# Fitting a nanobody to a RinA family phage transcriptional regulator

The helical site on this RinA family phage transcriptional regulator posed a mixed chemical problem. Glycine, alanine and isoleucine offered nonpolar surface, but they lay among long, charged side chains that are costly to bury without a partner.

Target sequence: MRSYNDYEKTVYGYLRNYHQFKGQLASLRIEIEGVEEQIRSIGDAKISKYGDAPIGGYDELSEVERAVVRRMKLEGRLPILRENYIRIQTLLRRIDNALQMMGDAHRTILCRKFIDGERWYQVAQATGYSERSCQYLAQEGIRTLAQMMFPEAGGGQRSLDFVFLGGCG

Starting nanobody: QVQLVESGGGLVQAGGSLRLSCAASGSTFSRYDMGWYRQAPGKQRDFLAVITSDGGTNYADSVKGRFTISRDNAKNTAYLQMNSLKVEDTAVYYCAASLESEPFKAYWGQGTQVTVSS

Backbone model:
Amino acid sequence: MRSYNDYEKTVYGYLRNYHQFKGQLASLRIEIEGVEEQIRSIGDAKISKYGDAPIGGYDELSEVERAVVRRMKLEGRLPILRENYIRIQTLLRRIDNALQMMGDAHRTILCRKFIDGERWYQVAQATGYSERSCQYLAQEGIRTLAQMMFPEAGGGQRSLDFVFLGGCG
Amino acid sequence: QVQLVESGGGLVQAGGSLRLSCAASGSTFSRYDMGWYRQAPGKQRDFLAVITSDGGTNYADSVKGRFTISRDNAKNTAYLQMNSLKVEDTAVYYCAASLESEPFKAYWGQGTQVTVSS
């Protein structure tokens, strides 16, 4: 196979976005805990107040109603956040496992060039290969990585391009 | 466990700049991923930026190009440089920390108010 097929382009994209995926996991861990804490804070305060004494006045009833709506909204977000976390974590684990199983030369070249963004002369200096040999080994490494991650060439794996953390919050 | 304290908030005119600081204590700061979030009254807490322990960064689309997250492991501090501030940036700003080894566990500061006037 002389040109990149769709799976080879996909794993190339995974390597190029490796650090971005790790950042997305970090922000998801923080947001999930924050949502869980907000849910606990609303529930604990409202349950304690309601169970210990009758709710006085219509102002307190309206406040309880708004708290319930906020809690329901947060509870609706939580499964979506957890699903996104699992999808990215699973993808990173698959990338890491495949890289670990590769030969040392391929792994080093792919990591230095496509994850860390080193120039070819830096990769060549680190590995002891010529720049041309590094480029050849990188191309071979991408094909090997794609075969490891999509062994039937038909893997129905979805792109993580739709995972969001920032503006969607 | 880590404790976080934000500082640097205040009142600023639209178009202005602020630098927020998040000082960490009580644990090995260099291992933590650090994030900045904000919450306006009546709204959800929104993600702004994250910096991983190895220095990788991600930003929300709404602040990309205007906000810069950084860290100084020697000072146990994370920073958020906020430029070109808009009235809609008015919120309480929180820093947060997490460890990859402790999924779904995070530590939050108490927050610092940022108010952008027109």

All structures here were modelled, and every binding outcome was predicted from them rather than measured. Numbering runs sequentially along each chain and follows no antibody scheme.

In the starting model, the binder surrounded target Ile30 with framework residues Tyr37 and Trp108 and CDR3 residues Ala96, Ser98 and Ala106. Target Arg29 formed a salt bridge with CDR1 Asp33 and hydrogen bonds with Ser98 and the Leu99 backbone. Each trial was built on and compared with the best design so far, called the working design.

## Trial 1: Ala96Gln + Ala106Lys

Ala96Gln + Ala106Lys sharply decreased predicted affinity. Both CDR3 alanines had rested against target Ile30, with Ala106 also meeting Glu33, and the variant could not be placed reliably. Long polar side chains probably crowded the isoleucine, although either change could have been responsible.

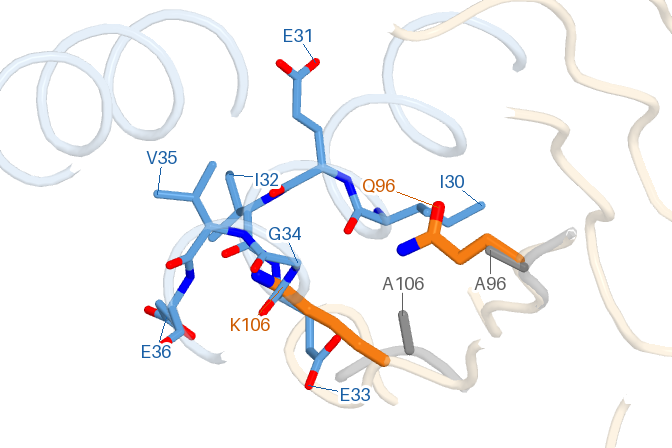
Ala96Gln + Ala106Lys overlaid on the earlier pose near target Ile30 and Glu33, with old side chains gray, new ones orange and target residues blue. The close-ups each come from a single predicted structure, whose polar contacts are dashed; only those that persist from model to model count as bonds in the text.

## Trial 2: Thr52Asn + Ala96Ser

With Thr52Asn + Ala96Ser, computed binding went down steeply. CDR2 Thr52 had only grazed target Lys22, Gly23 and Ala26, while Ala96 had contacted Ile30. No dependable binding geometry emerged. Serine adds little bulk, so its hydroxyl may have suited the nonpolar contact poorly, but its effect was not separated from the asparagine's.

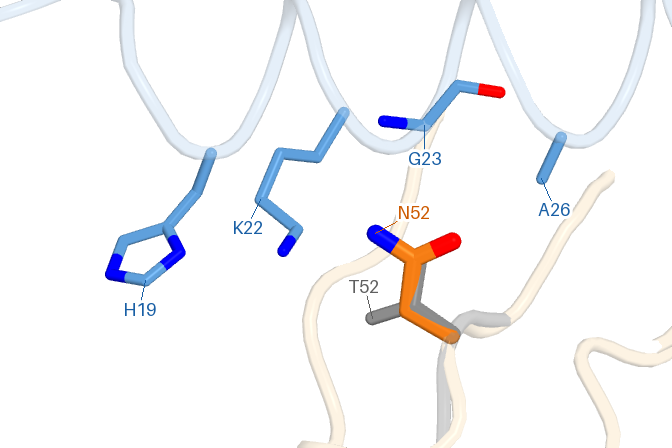
Thr52Asn overlaid on the earlier pose beside target Lys22, Gly23 and Ala26.

## Trial 3: Asn58Ser + Ala96Phe

Asn58Ser + Ala96Phe greatly underperformed the starting design in silico. CDR2 Asn58 had lain against target Gln20 and Gly23, hydrogen bonding to the Gln20 backbone. The variant's placement was uncertain. Serine might have fallen short of that backbone, and a phenyl ring might have overfilled the space beside target Ile30.

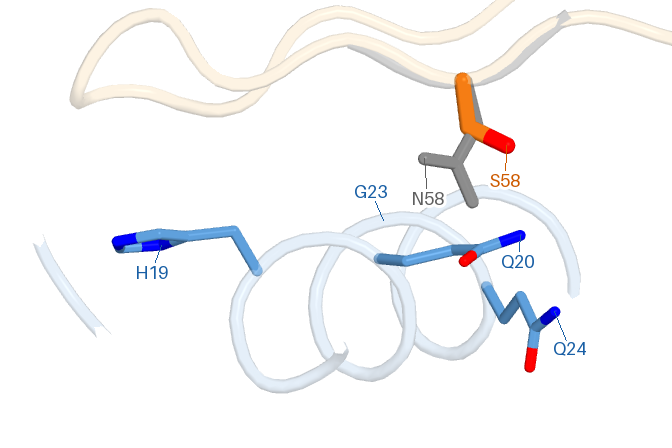
Asn58Ser superimposed on the earlier pose near target Gln20 and Gly23.

## Trial 4: Asn58Phe + Ser98Ala

Asn58Phe + Ser98Ala left predicted affinity essentially unchanged, and the starting design was retained. Phe58 gave up the bond to target Gln20 and lay across Gly23 and Gln24. Ala98 still met target Ile30, but neither it nor the Leu99 backbone bonded to Arg29, which binder Glu100 now touched. New packing may have offset the lost hydrogen bonds.

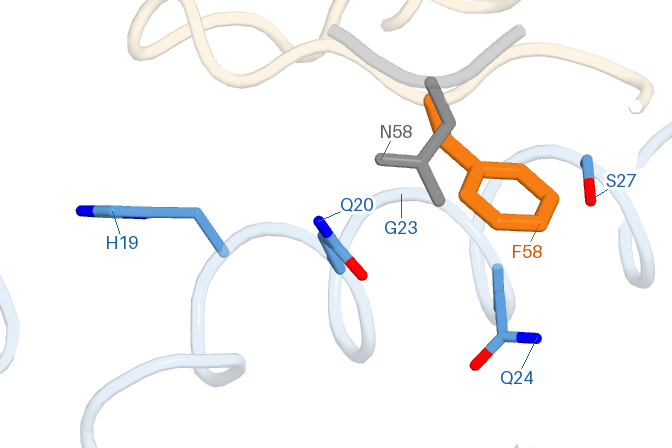
Asn58Phe with target Gln20, Gly23 and Gln24.

## Trial 5: Lys105Tyr + Ala106His

Lys105Tyr + Ala106His brought a large fall in predicted affinity. In CDR3, Lys105 had scarcely reached target Glu33, whereas Ala106 had sat against both Ile30 and Glu33. Modelling gave no trustworthy complex, so crowding by the histidine ring remained only a plausible explanation.

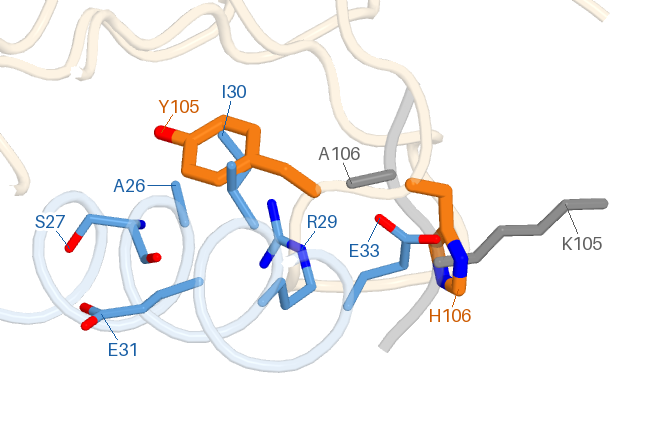
Lys105Tyr + Ala106His laid over the earlier pose near target Ile30 and Glu33.

## Trial 6: Gly56His + Pro103Asp

Gly56His + Pro103Asp sharply increased predicted affinity and became the working design. CDR2 Gly56 had made no lasting contact, but His56 leaned against target His19 and hydrogen bonded to it. CDR3 Pro103 had brushed target Arg29 and Tyr85, while Asp103 brushed only Arg29. Elsewhere, binder Val50 gained contact with Ala26, and binder Phe104 with Arg29.

Histidine offers both a flat ring and polar nitrogens, which plausibly suited another histidine. Aspartate may have relaxed the loop or complemented the arginine's charge. Neither change was tested alone.

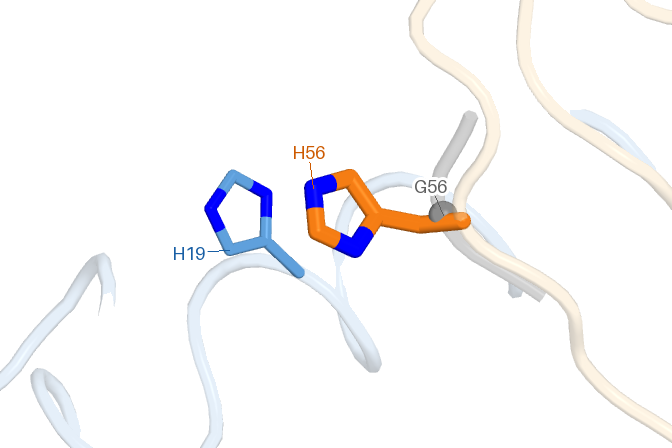
Gly56His beside target His19.

## Trial 7: Ser98Glu + Ala106Arg

After Ser98Glu + Ala106Arg, computed binding went far down. Ser98 had hydrogen bonded to target Arg29, Ala106 had touched Glu33, and both had bordered Ile30. Although the new charges looked complementary, the variant found no convincing orientation. There was probably too little room for such long side chains.

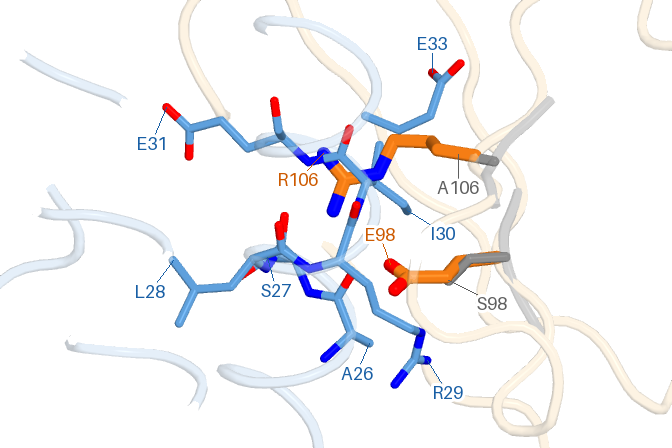
Ser98Glu + Ala106Arg overlaid on the earlier pose around target Arg29, Ile30 and Glu33.

## Trial 8: Asp103Leu + Phe104Met

Asp103Leu + Phe104Met underperformed by a wide margin in silico. Leu103 lost the aspartate's faint contact with target Arg29, and binder Val50 left Ala26. Met104 reached the same target residues as phenylalanine: Arg29, Ile32 and Tyr85. These modest shifts did not explain so large a loss, which may have reflected the missing charge or aromatic face.

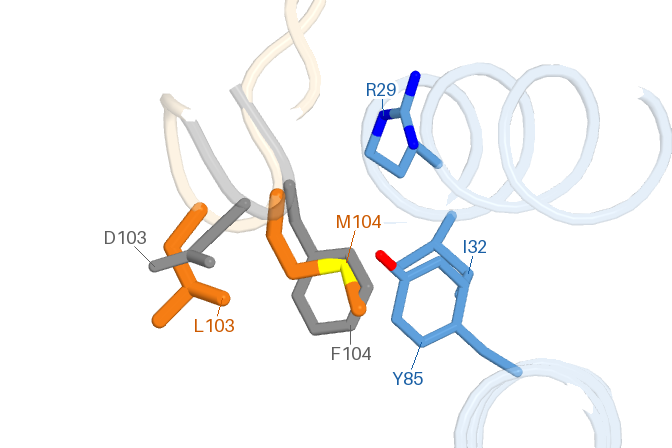
Asp103Leu + Phe104Met with target Arg29, Ile32 and Tyr85.

## Trial 9: Ser98Val + Asp103Pro

With Ser98Val + Asp103Pro, predicted affinity fell heavily. Val98 traded the hydrogen bond to target Arg29 for nonpolar contact with Ala26, Arg29 and Ile30, and the restored proline skimmed Arg29 and Tyr85. Framework Gln44 gained packing against target Arg77, but binder Val50, Asn58 and Phe104 lost contact with Ala26, Gly23 and Arg29, respectively.

The Val50 and Phe104 contacts had arrived alongside Asp103, and losing the serine hydroxyl had been tolerated in trial 4. This suggested an indirect role for the aspartate, though valine's branching could also have hurt.

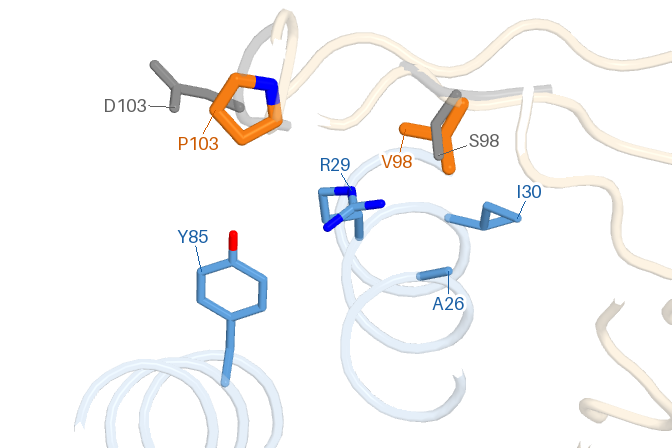
Ser98Val + Asp103Pro among target Ala26, Arg29, Ile30 and Tyr85.

## Trial 10: Gly35Thr + Phe104Tyr

Gly35Thr + Phe104Tyr caused a large decrease in predicted affinity. CDR1 Gly35 had lain just within reach of target Ile30, and Phe104 had covered Arg29, Ile32 and Tyr85. The variant's contacts could not be assigned with confidence. Threonine may have intruded on Ile30, or the tyrosine hydroxyl may have fitted poorly.

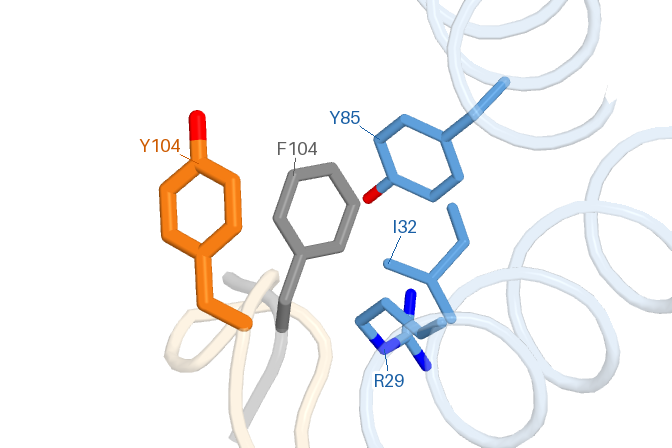
Phe104Tyr superimposed on the earlier pose near target Arg29, Ile32 and Tyr85.

## Trial 11: His56Leu + Asp103Val

His56Leu + Asp103Val sent computed binding steeply down. His56 had touched and hydrogen bonded to target His19, while Asp103 had lightly met Arg29. No reliable arrangement was found for the nonpolar replacements. The result suggested that polarity mattered at one or both positions.

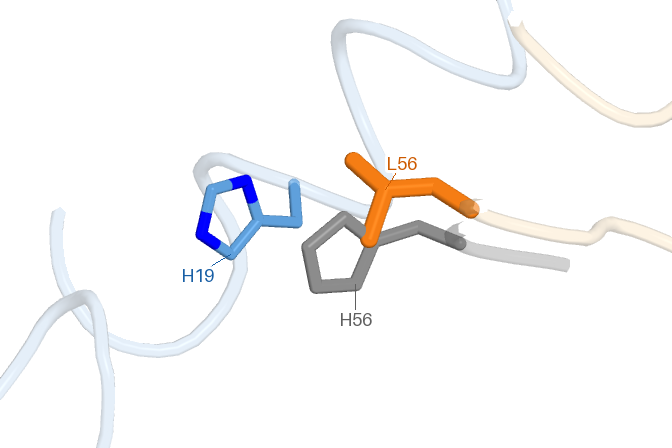
His56Leu beside target His19.

## Trial 12: Asn58Leu + Leu99Pro

Asn58Leu + Leu99Pro outperformed the working design in silico, and both changes were carried forward. Leu58 exchanged the bond to the target Gln20 backbone for a seat against Gly23 and Gln24. Leu99 had by now only glanced off target Arg29, whereas Pro99 made a backbone hydrogen bond to it. Binder Glu102 gained a salt bridge with Arg93, although binder Val50 lost Ala26 and Ser27.

Proline may have steadied CDR3, and leucine may have suited the flat surface over the target glycine. Their contributions could not be separated.

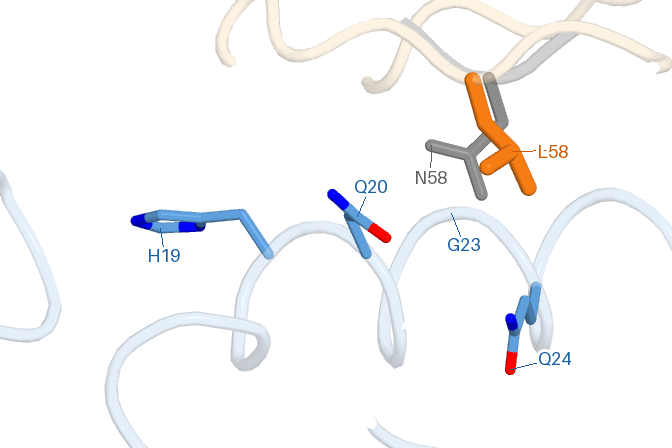
Asn58Leu with target Gln20, Gly23 and Gln24.

## Trial 13: Asp33Glu + Ser101Tyr

Following Asp33Glu + Ser101Tyr, predicted affinity fell sharply. Glu33 preserved the contact with target Ala26 and the salt bridge to Arg29. CDR3 Ser101 had grazed Arg29 and Tyr85, but Tyr101 found no consistent partner. Binder Pro99, Glu102 and Trp108 lost their polar links to Arg29, Arg93 and Glu33, respectively, suggesting that one or both larger residues had displaced CDR3.

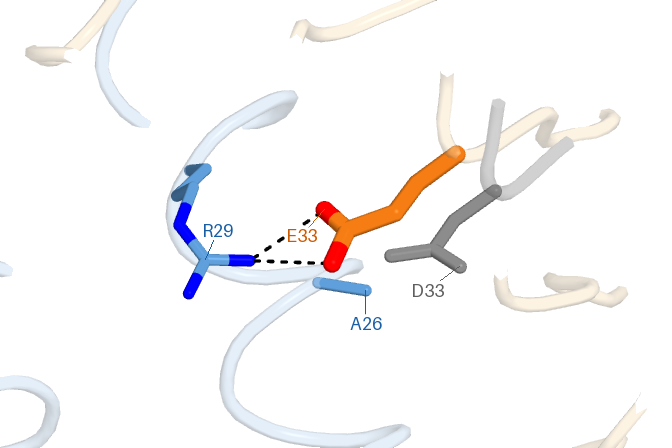
Asp33Glu next to target Ala26 and Arg29.

## Trial 14: Val50Tyr + His56Leu

Val50Tyr + His56Leu drove computed binding far below that of the working design. In CDR2, Val50 had rested on target Gly23 and His56 on His19. The variant's position remained unresolved. Tyrosine may have been too large so close to the helix, though Leu56 had also featured in an earlier loss.

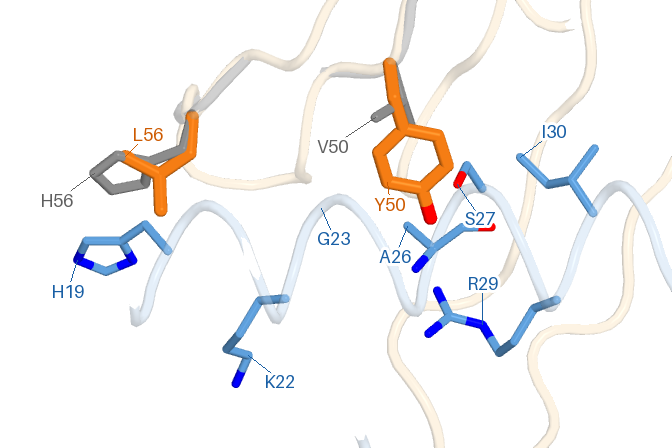
Val50Tyr + His56Leu laid over the earlier pose near target His19, Gly23 and Ser27.

## Trial 15: His56Thr + Phe104Tyr

His56Thr + Phe104Tyr decreased predicted affinity and was not kept. Thr56 retained contact with target His19 and made a hydrogen bond that His56 no longer showed. Tyr104 kept target Arg29, Ile32 and Tyr85 and also reached Arg82. The contacts therefore did not explain the decline, which might have come from threonine's smaller surface or from burying the tyrosine hydroxyl.

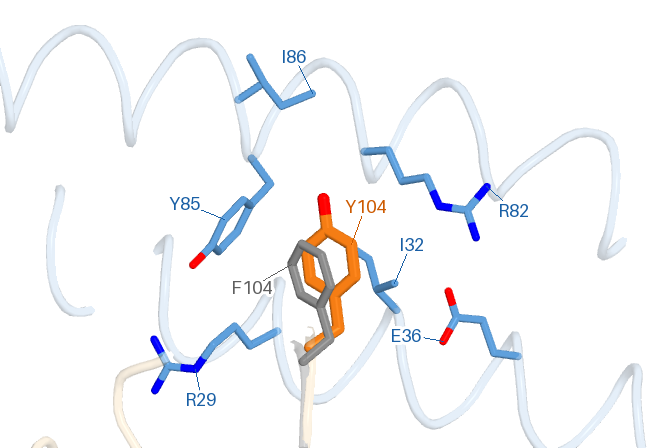
Phe104Tyr among target Arg29, Ile32, Arg82 and Tyr85.

## Gly56His + Asn58Leu + Leu99Pro + Pro103Asp

The best design combined the changes from trials 6 and 12. Its interface was modelled with confidence, and its predicted affinity was far above that of the starting nanobody.

Final sequence: QVQLVESGGGLVQAGGSLRLSCAASGSTFSRYDMGWYRQAPGKQRDFLAVITSDGHTLYADSVKGRFTISRDNAKNTAYLQMNSLKVEDTAVYYCAASPESEDFKAYWGQGTQVTVSS

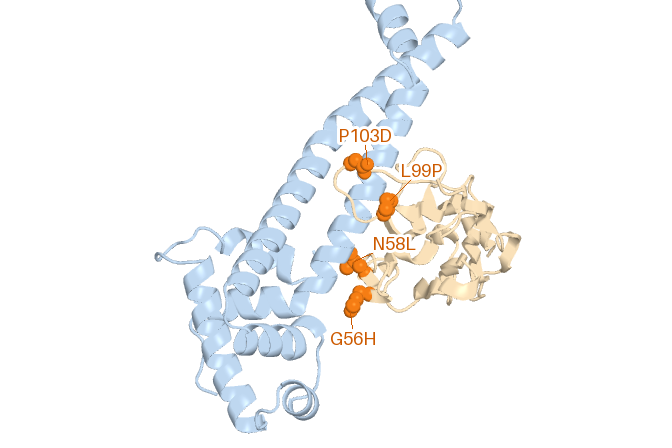
The whole final complex, with the target pale blue, the binder pale orange and side chains that differ from the start as orange spheres.

The predictions favored small binder residues around target Ile30, namely Ala96, Ser98 and Ala106, flanked by the untested aromatics Tyr37 and Trp108. Target Arg29 was served by a short acid at 33, the serine hydroxyl at 98 and the backbone of Pro99, with Asp103 nearby and Phe104 extending to Ile32 and Tyr85. In CDR2, the favored combination placed histidine at 56 against target His19, compact valine at 50 over Gly23, and leucine at 58 over Gly23 and Gln24. Binder Glu100 and Glu102, never varied, paired with target Lys22 and Arg93.

Because changes came in pairs, the cautions for individual positions remained inferences. The predictions disfavored added bulk at binder positions 35, 50, 96 and 106, even a small polar group at 96, leucine at 56, and replacement of Asp103 or Phe104. They also disfavored long charged side chains beside target Ile30, even with an opposite charge close by.